# Substitutions in a nanobody against a family 104 glycoside hydrolase

The target is a glycoside hydrolase family 104 protein from Hyphomicrobiales, or possibly one domain of it. The binding site combines helices rich in charged residues with loops bearing aromatic and polar side chains.

Target sequence: MDKTVPAGAAILLDFIGDIEAPRGYDVIYGNNQNKLPIPITNMTIGKLIDAQASFTKRFKSSASGRYQFMRATLQDLSRELGLRGTQVFDANLQDRLAFYLLKRRGYDDYVSGKISRAEFGKRLAQEWASLPVLAAVKGAHRDLKRGQSYYAGDPLNKSLVSPEKVEAVLDRVKTAPSGVTSMPVGVPVPQSSTSFWASVFAAIAAFFGGGK

Starting nanobody: QVQLQESGGGLVQAGGSLRLSCTTSGFTLSGSSMSWFRQAPGEEREFVGEIWWSGSSTRYADSVKGRFTISRDNAKNTFYLQMNSLKTEDTAVYYCARRPAMFYDGDSPLYYDPWGQGTQVTVSS

The predicted pose of the binder on its target:
Amino acid sequence: MDKTVPAGAAILLDFIGDIEAPRGYDVIYGNNQNKLPIPITNMTIGKLIDAQASFTKRFKSSASGRYQFMRATLQDLSRELGLRGTQVFDANLQDRLAFYLLKRRGYDDYVSGKISRAEFGKRLAQEWASLPVLAAVKGAHRDLKRGQSYYAGDPLNKSLVSPEKVEAVLDRVKTAPSGVTSMPVGVPVPQSSTSFWASVFAAIAAFFGGGK
Amino acid sequence: QVQLQESGGGLVQAGGSLRLSCTTSGFTLSGSSMSWFRQAPGEEREFVGEIWWSGSSTRYADSVKGRFTISRDNAKNTFYLQMNSLKTEDTAVYYCARRPAMFYDGDSPLYYDPWGQGTQVTVSS
């Protein structure tokens, strides 16, 4: 887990990553990572996006990494965050991109109490189809009951985890210490992560209408 | 709740232009990826184009690229489709839709929620 990701977000991302790609950061859709010339964590993000153009045809999906980033998602994140195509798609970058998606879905509003656990859970289920809705809601195609996938429209769109397990994780996220890190004492924050979070802040400001 | 309402459809001659509007409520438009779809009689819904939630990126179906332009006005909570050089093949009901997730590729209607009620566009020869 990247050391610049807050402790609460780390708990949530580890939970999502264990569901989406339990074999780790080099996983591509269908466990086809052994068919690649190099691991995706050794590719630059530009090289990965180019390779992903073939993954949908070869493997049925472009989903790549611990959080199963689609090609269109990585293209959009690269444009929004000003990512250089030469940046390596390592574990740390994957974690930071996934945390940006959590912030986009209201992570800060959840931990501050501005949105409910059920509302944040719904927003997570909108990002990751493997996560269930936590209460009855209108889904993408039909009215949904607690425990269903947001994209339930056929039997293949199933959640992979109980709503009770998601709720327990979200409660741990909300009570997590904001100042706790997994890093050894005295290790400096990498300069590249500082530049990344500046880009995230600019993107979030634009998302909320930024003002000028 | 989240609502979308299309307007601006009608009858137009081939080679003409039309501007569709999608008025939004119940969410922040500047924070949402928004798409246009269309459906001709007896056909499945077809992706037309999308604007990314930042407003800086757009993409279009090959059949409309260069003729159609997507824009938005965050102050008016309104999302637009400018259609130029219209062809009879563009005759359809046009829908606006919100894309909730960024991790699904492509143009499948399965990944959009909510949808507007649609507006009819008829292109006469």

All structures and effects on binding described here come from computation, and none has been measured. Residues are numbered sequentially along each chain, without an antibody numbering scheme.

At the start, the binder's CDR2 loop meets target Asp76, Arg79 and Glu80, while CDR3 reaches target residues including Thr73, Glu127, His141 and Tyr150. Each candidate is made from, and compared with, the best design so far, called the current lead.

## G31Y and P100A

Swapping in G31Y and P100A is predicted to leave the nanobody about as good a binder. In CDR1, Tyr31 rests against target Arg104 and Phe207, which glycine only grazes, and its backbone hydrogen-bonds to Arg104. In CDR3, Ala100 keeps proline's backbone bond to target Arg105 but loses contact with Gln126. Gain and loss may cancel, and the starting design remains the lead.

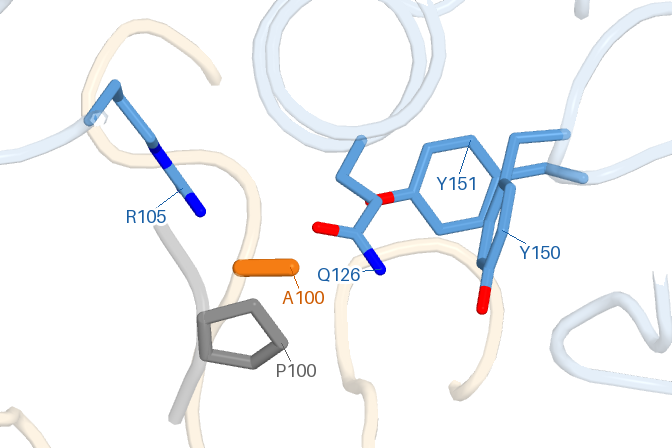
P100A near target Arg105, Gln126, Tyr150 and Tyr151, with the old side chain gray, the new one orange and target residues blue. Only one of the repeated predictions is pictured each time, with dashes for its possible hydrogen bonds; the text goes by what most predictions agree on, which may be fewer bonds.

## W53D and L110S

Given W53D and L110S, the model expects diminished binding. In the lead, Trp53 of CDR2 lies against target Glu80 and Phe207, and Leu110 of CDR3 against target His141. The candidate cannot be placed reliably, so its contacts are unknown, but both small polar replacements plausibly give up useful surface.

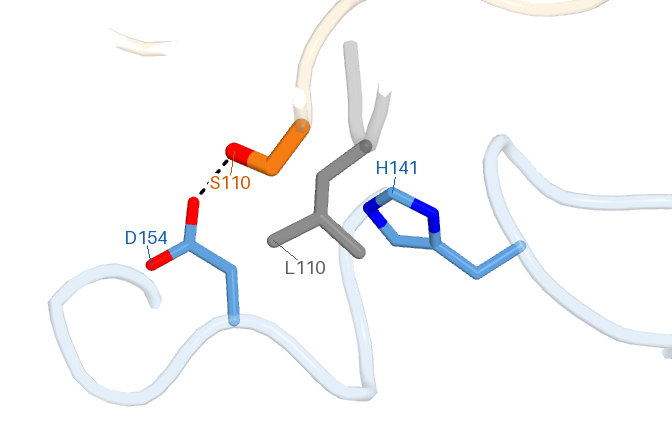
L110S beside target His141 and Asp154.

## S54V and D113F

S54V with D113F weakens predicted affinity. The lead's Ser54 hydrogen-bonds to target Glu80, and its Asp113, in CDR3, touches target Ala140 and hydrogen-bonds to Tyr150. The new complex is uncertain, but neither hydrophobic side chain could make those bonds.

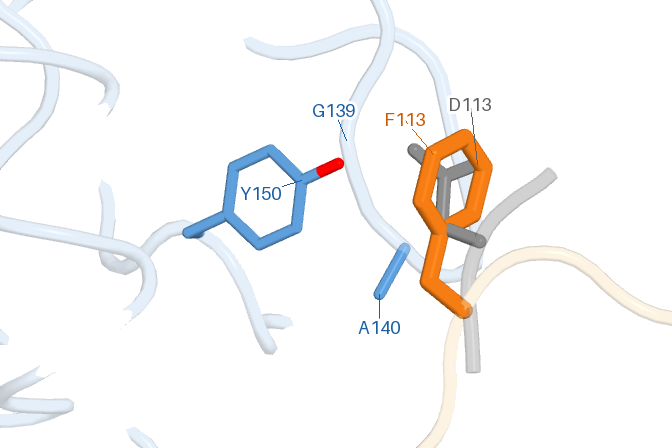
D113F beside target Gly139, Ala140 and Tyr150.

## M102H, S108R and Y111F

Following M102H, S108R and Y111F in CDR3, the target is predicted to be bound better than by the current lead. His102 retains methionine's backbone bonds to target Thr73 and Glu127, and its polar ring adds a hydrogen bond to Glu127. Arg108 finds no lasting partner, while Phe111 meets target Tyr151 as tyrosine does. The histidine bond is a plausible explanation, although its effect is not isolated. All three substitutions are carried forward.

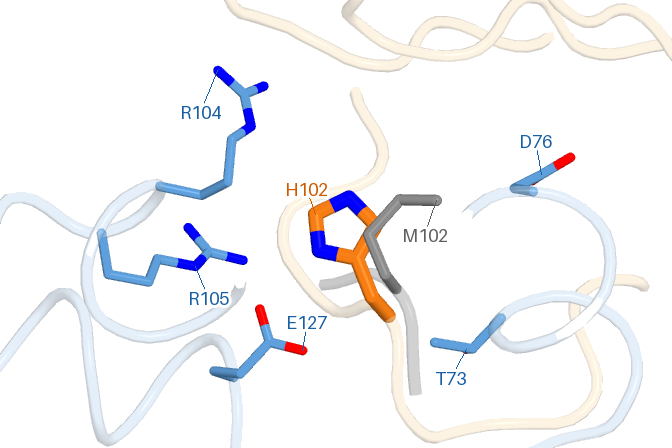
M102H among target Thr73, Asp76, Arg104, Arg105 and Glu127.

## W53D

Swapping in W53D alone gives a weaker predicted binder. In the lead, Trp53 spans target Leu77, Glu80 and Arg104. No dependable structure emerges for the candidate, but aspartate would remove a broad ring and bring negative charge near target Glu80. Either could explain the loss.

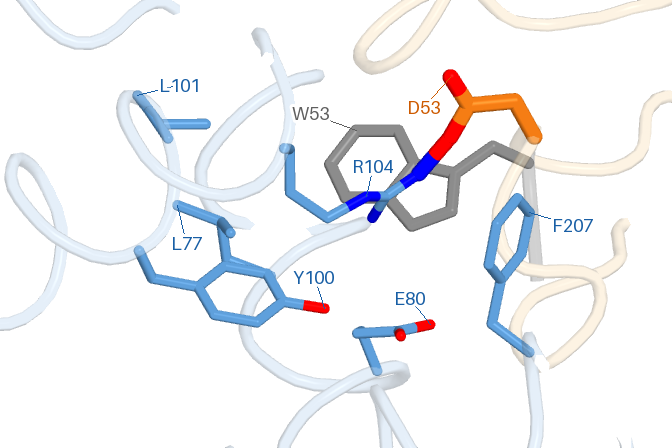
W53D near target Leu77, Glu80, Arg104 and Phe207.

## S32Y and F111M

Given S32Y and F111M, binding is expected to improve. Ser32 in CDR1 has no consistent contact, whereas the larger tyrosine reaches target Arg105, and aromatic rings often pair well with arginine. Met111 preserves the contact with target Tyr151, suggesting that this position needs no ring. The pair enters the lead, with the share of each unresolved.

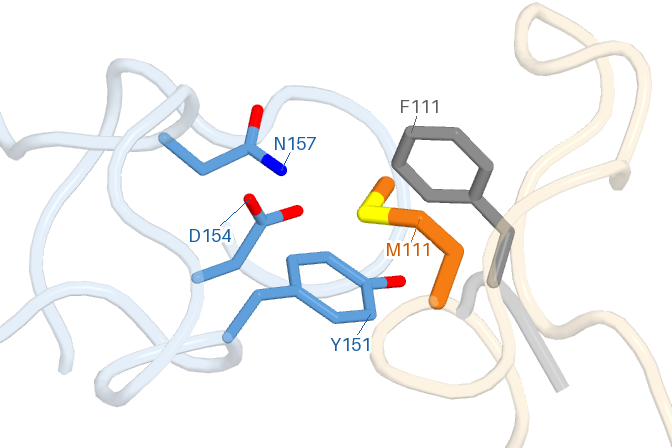
F111M beside target Tyr151, Asp154 and Asn157.

## D105Y and D113I

D105Y with D113I greatly weakens predicted affinity. In the lead's CDR3, Asp105 contacts target Met70 and Asp113 bonds to target Tyr150. The candidate's placement is unresolved. Isoleucine cannot supply that side-chain bond, but the bulk of Tyr105 may also contribute.

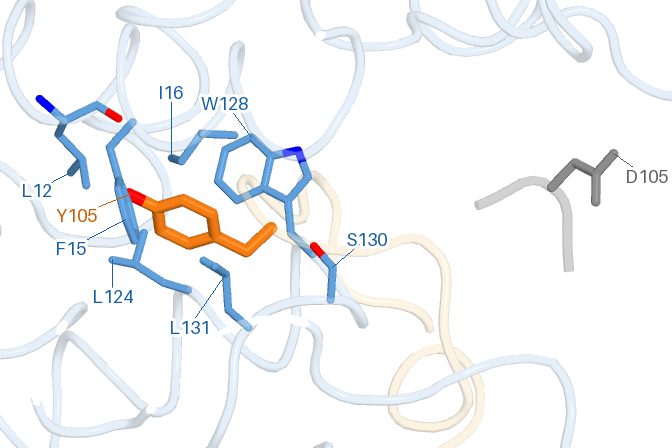
D105Y with the candidate laid onto the earlier design's pose, near target Phe15, Leu124, Trp128 and Leu131.

## W53H and A101I

Following W53H and A101I, modelled binding is far worse than the current lead's. There, Trp53 touches target Asp76, Leu77 and Arg104, and Ala101 of CDR3 sits against target Glu127. Histidine may cover too little surface and branched isoleucine may crowd its neighbors, though there is no trustworthy complex to confirm either idea.

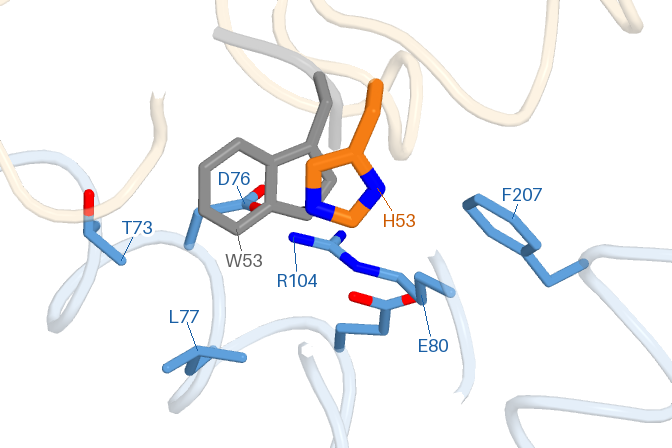
W53H near target Asp76, Leu77, Glu80 and Arg104.

## P109E

Swapping in P109E is predicted to make a much weaker binder. Both proline and glutamate only brush target His141, so the contacts do not explain the result. Proline may hold CDR3 in a useful shape, or the added charge may be unfavorable.

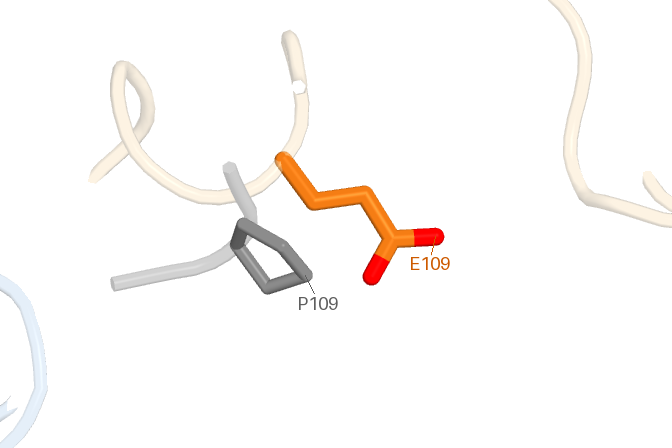
P109E, with no target residue close enough to be drawn.

## Y104L, R108L and L110T

Given Y104L, R108L and L110T, the model expects sharply diminished binding. Leu104 gains contact with target Tyr151, whereas tyrosine only skims Met70. However, the lead's Arg108 now forms a salt bridge with target Asp154 and touches Leu156, and leucine does neither. Thr110 still meets target Asp154 but loses the packing and backbone bond with His141. These CDR3 losses probably outweigh the gain.

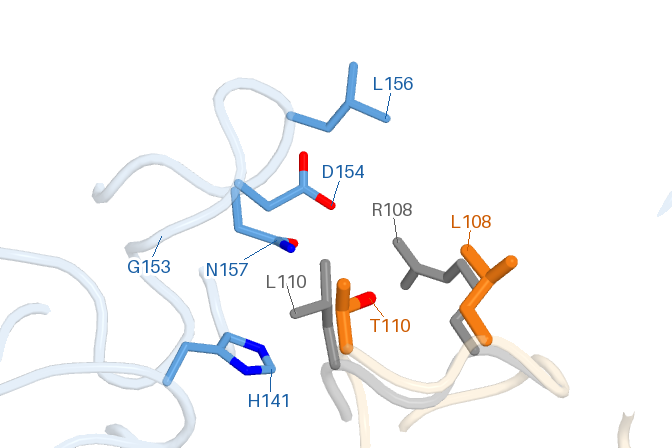
L110T and R108L near target His141, Asp154 and Leu156.

## D113Y

D113Y alone greatly reduces computed affinity. The binder gives up the aspartate that fits against target Ala140 and bonds to Tyr150, and its position becomes uncertain. Together with the candidates carrying phenylalanine or isoleucine here, this suggests a preference for a compact hydrogen-bond acceptor.

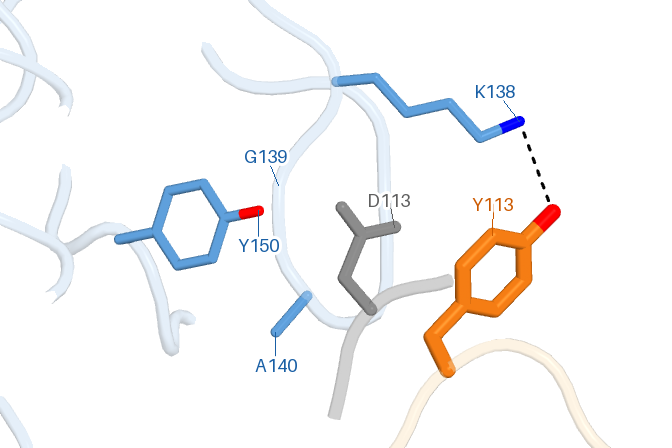
D113Y beside target Lys138, Gly139, Ala140 and Tyr150.

## W52S and A101S

Following W52S and A101S, the target is predicted to be bound more tightly. In CDR2, Ser52 gives up tryptophan's contact with target Asp76. Ser101 stays against target Glu127 and adds a hydrogen bond to its backbone, which a hydroxyl can do with little extra bulk. Binder Asp105 also gains a bond to the backbone of target Ser62. Either substitution could drive the improvement, and both join the lead.

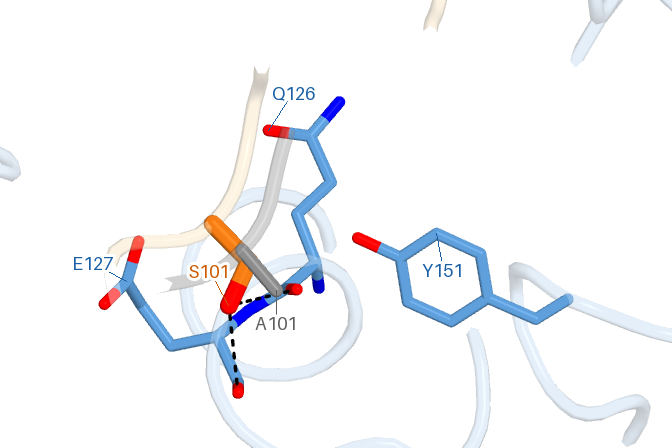
A101S beside target Gln126, Glu127 and Tyr151.

## W53D, P100S and S101A

Swapping in W53D, P100S and S101A leaves a far weaker binder in the model. In the lead, Trp53 meets target Asp76, Glu80 and Arg104, Pro100 touches target Gln126, and Ser101 bonds to target Glu127. The new contacts cannot be assigned. W53D is already unfavorable alone, and removing the Ser101 hydroxyl may add to the cost.

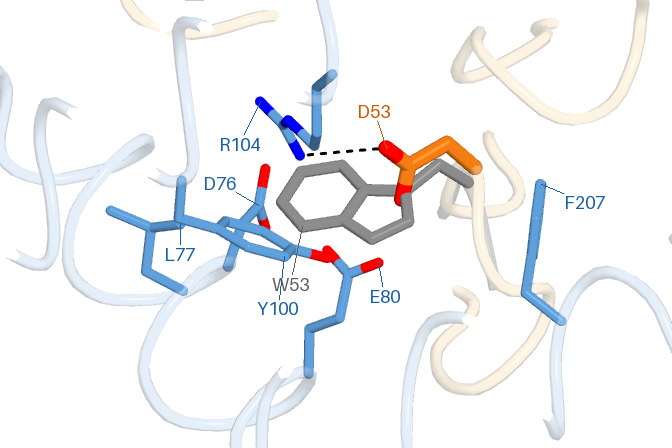
W53D near target Asp76, Leu77, Glu80 and Arg104.

## W53H and Y112Q

Given W53H and Y112Q, expected binding is greatly diminished. His53 makes hydrogen bonds to target Glu80 and Arg104, where tryptophan simply rests against them. In CDR3, Gln112 bonds to the target backbone at Ala140, Tyr150 and Ala152, replacing tyrosine's glancing contacts.

However, the binder shifts, separating its Tyr32 from target Arg105 and breaking the bonds from its Gly31 and Ser101 to target Arg104 and Glu127, respectively. New local bonds apparently fail to repay the disruption elsewhere.

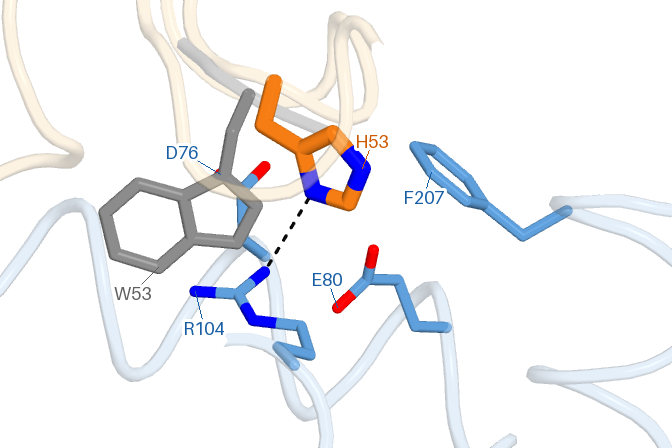
W53H with the old binder laid onto the new pose, near target Asp76, Glu80, Arg104 and Phe207.

## R98Y and Y112I

R98Y with Y112I severely weakens predicted affinity. The lead's Arg98 makes only marginal contact with target Gln126, as does its Tyr112 with target Ala140 and His141. These contacts do not account for the loss, and the candidate has no reliable placement. One or both residues may support the shape of CDR3.

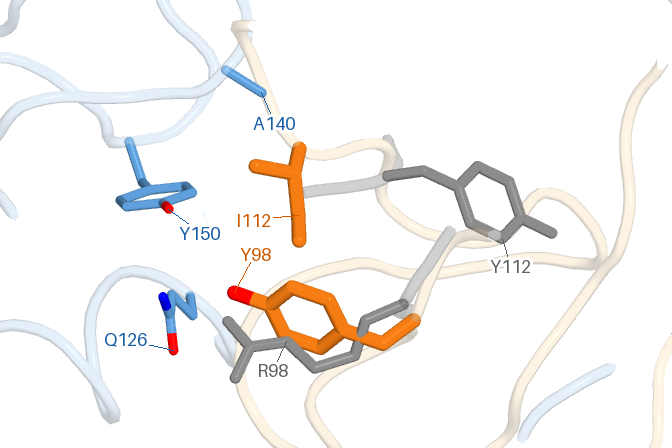
Y112I and R98Y with the candidate laid onto the earlier design's pose, near target Gln126, Ala140 and Tyr150.

## D105E

Following D105E, the target is predicted to be bound better than by the current lead. Like aspartate, Glu105 bonds to target Ser62 and lies against Met70, but it exchanges a bond to the Ser62 backbone for bonds to the backbone of target Arg71 and Ala72. An extra methylene probably lets the same charge reach the start of this helix, where exposed amide groups suit a carboxylate. The substitution is kept, despite some lost contacts at binder Phe103 and Leu110.

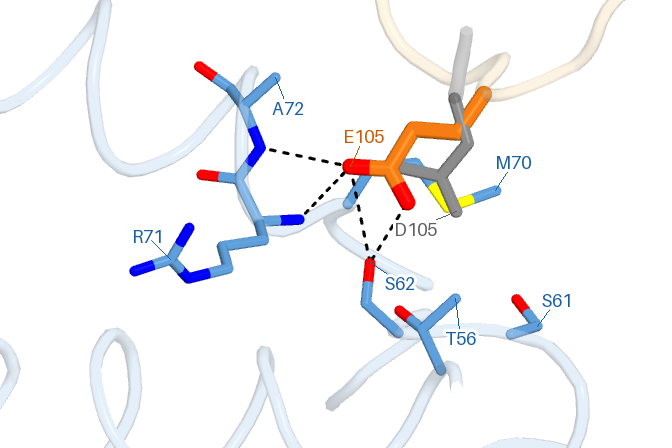
D105E among target Ser62, Met70, Arg71 and Ala72.

## S30F, R108Y and L110W

Swapping in S30F, R108Y and L110W is expected to give a much weaker binder. In CDR1, Phe30 trades serine's contact with target Phe207 for Glu80, Arg104 and Trp197. Trp110 keeps leucine's contacts with target His141 and Asp154 and extends to Tyr151 and Asn157. Tyr108, however, loses the salt bridge to target Asp154. That loss also accompanies R108L and may matter in both candidates, although neither isolates it.

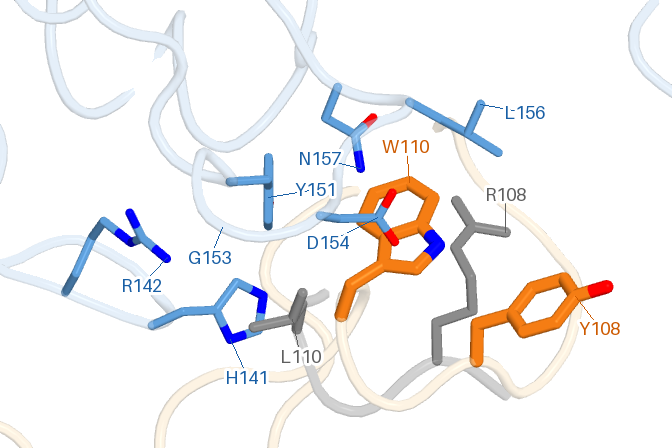
L110W and R108Y near target His141, Tyr151, Asp154 and Leu156.

## S54L

Given S54L, the model expects essentially unaltered binding. Leu54 loses serine's side-chain bond to target Asp76, keeps the backbone bond, and adds contacts with target Arg79 and Glu80. Broader packing may offset the missing hydroxyl. The lead retains serine.

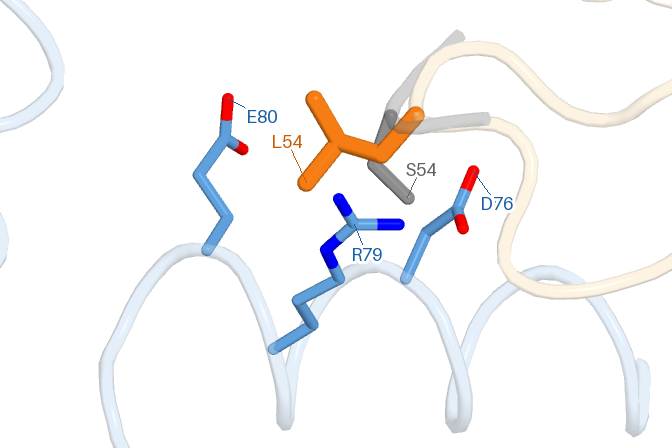
S54L beside target Asp76, Arg79 and Glu80.

## The final design and the target's preferences

The best design is the lead obtained with D105E. It carries S32Y, W52S, A101S, M102H, D105E, S108R and Y111M. Its interface is modelled with confidence, and its predicted binding is far better than that of the starting nanobody.

Final sequence: QVQLQESGGGLVQAGGSLRLSCTTSGFTLSGYSMSWFRQAPGEEREFVGEISWSGSSTRYADSVKGRFTISRDNAKNTFYLQMNSLKTEDTAVYYCARRPSHFYEGDRPLMYDPWGQGTQVTVSS

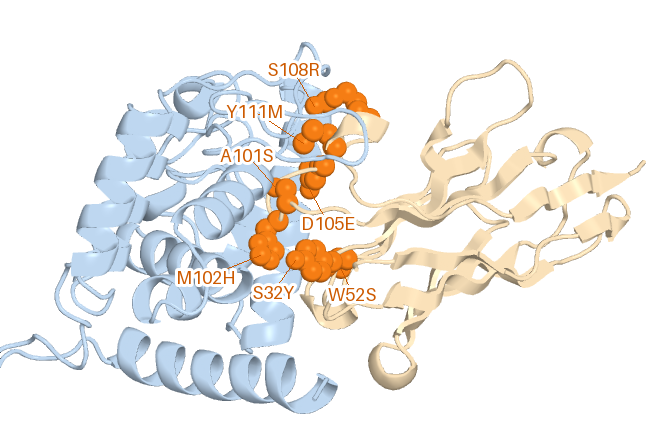
The whole final complex, with the target pale blue, the binder pale orange and side chains that differ from the start as orange spheres.

Along the target's helices, the predictions favor broad aromatic side chains flanked by small polar ones. Binder Trp53 covers target Leu77, Leu101 and Arg104 and bonds to Glu80, while binder Tyr32 meets target Arg105. In the final model, binder serines 52, 54 and 56 all bond to target Asp76, although position 54 also tolerates leucine.

In CDR3, the predictions favor well-placed polar groups: Ser101 and His102 at target Glu127, Glu105 at the backbone of target Arg71 and Ala72, Arg108 opposite target Asp154, and Asp113 at target Tyr150. Hydrophobic binder residues Phe103, Leu110 and Met111 complete the surface against target Trp128, His141 and Tyr151, respectively.

The clearest changes to avoid, each unfavorable alone in the predictions, are W53D, P109E and D113Y. Candidates that remove binder Arg108 or replace Tyr112 also fare poorly, though always alongside other substitutions. Overall, the predictions favor modest adjustments of reach and hydrogen bonding that preserve the existing fit, and extra contacts alone do not ensure a gain.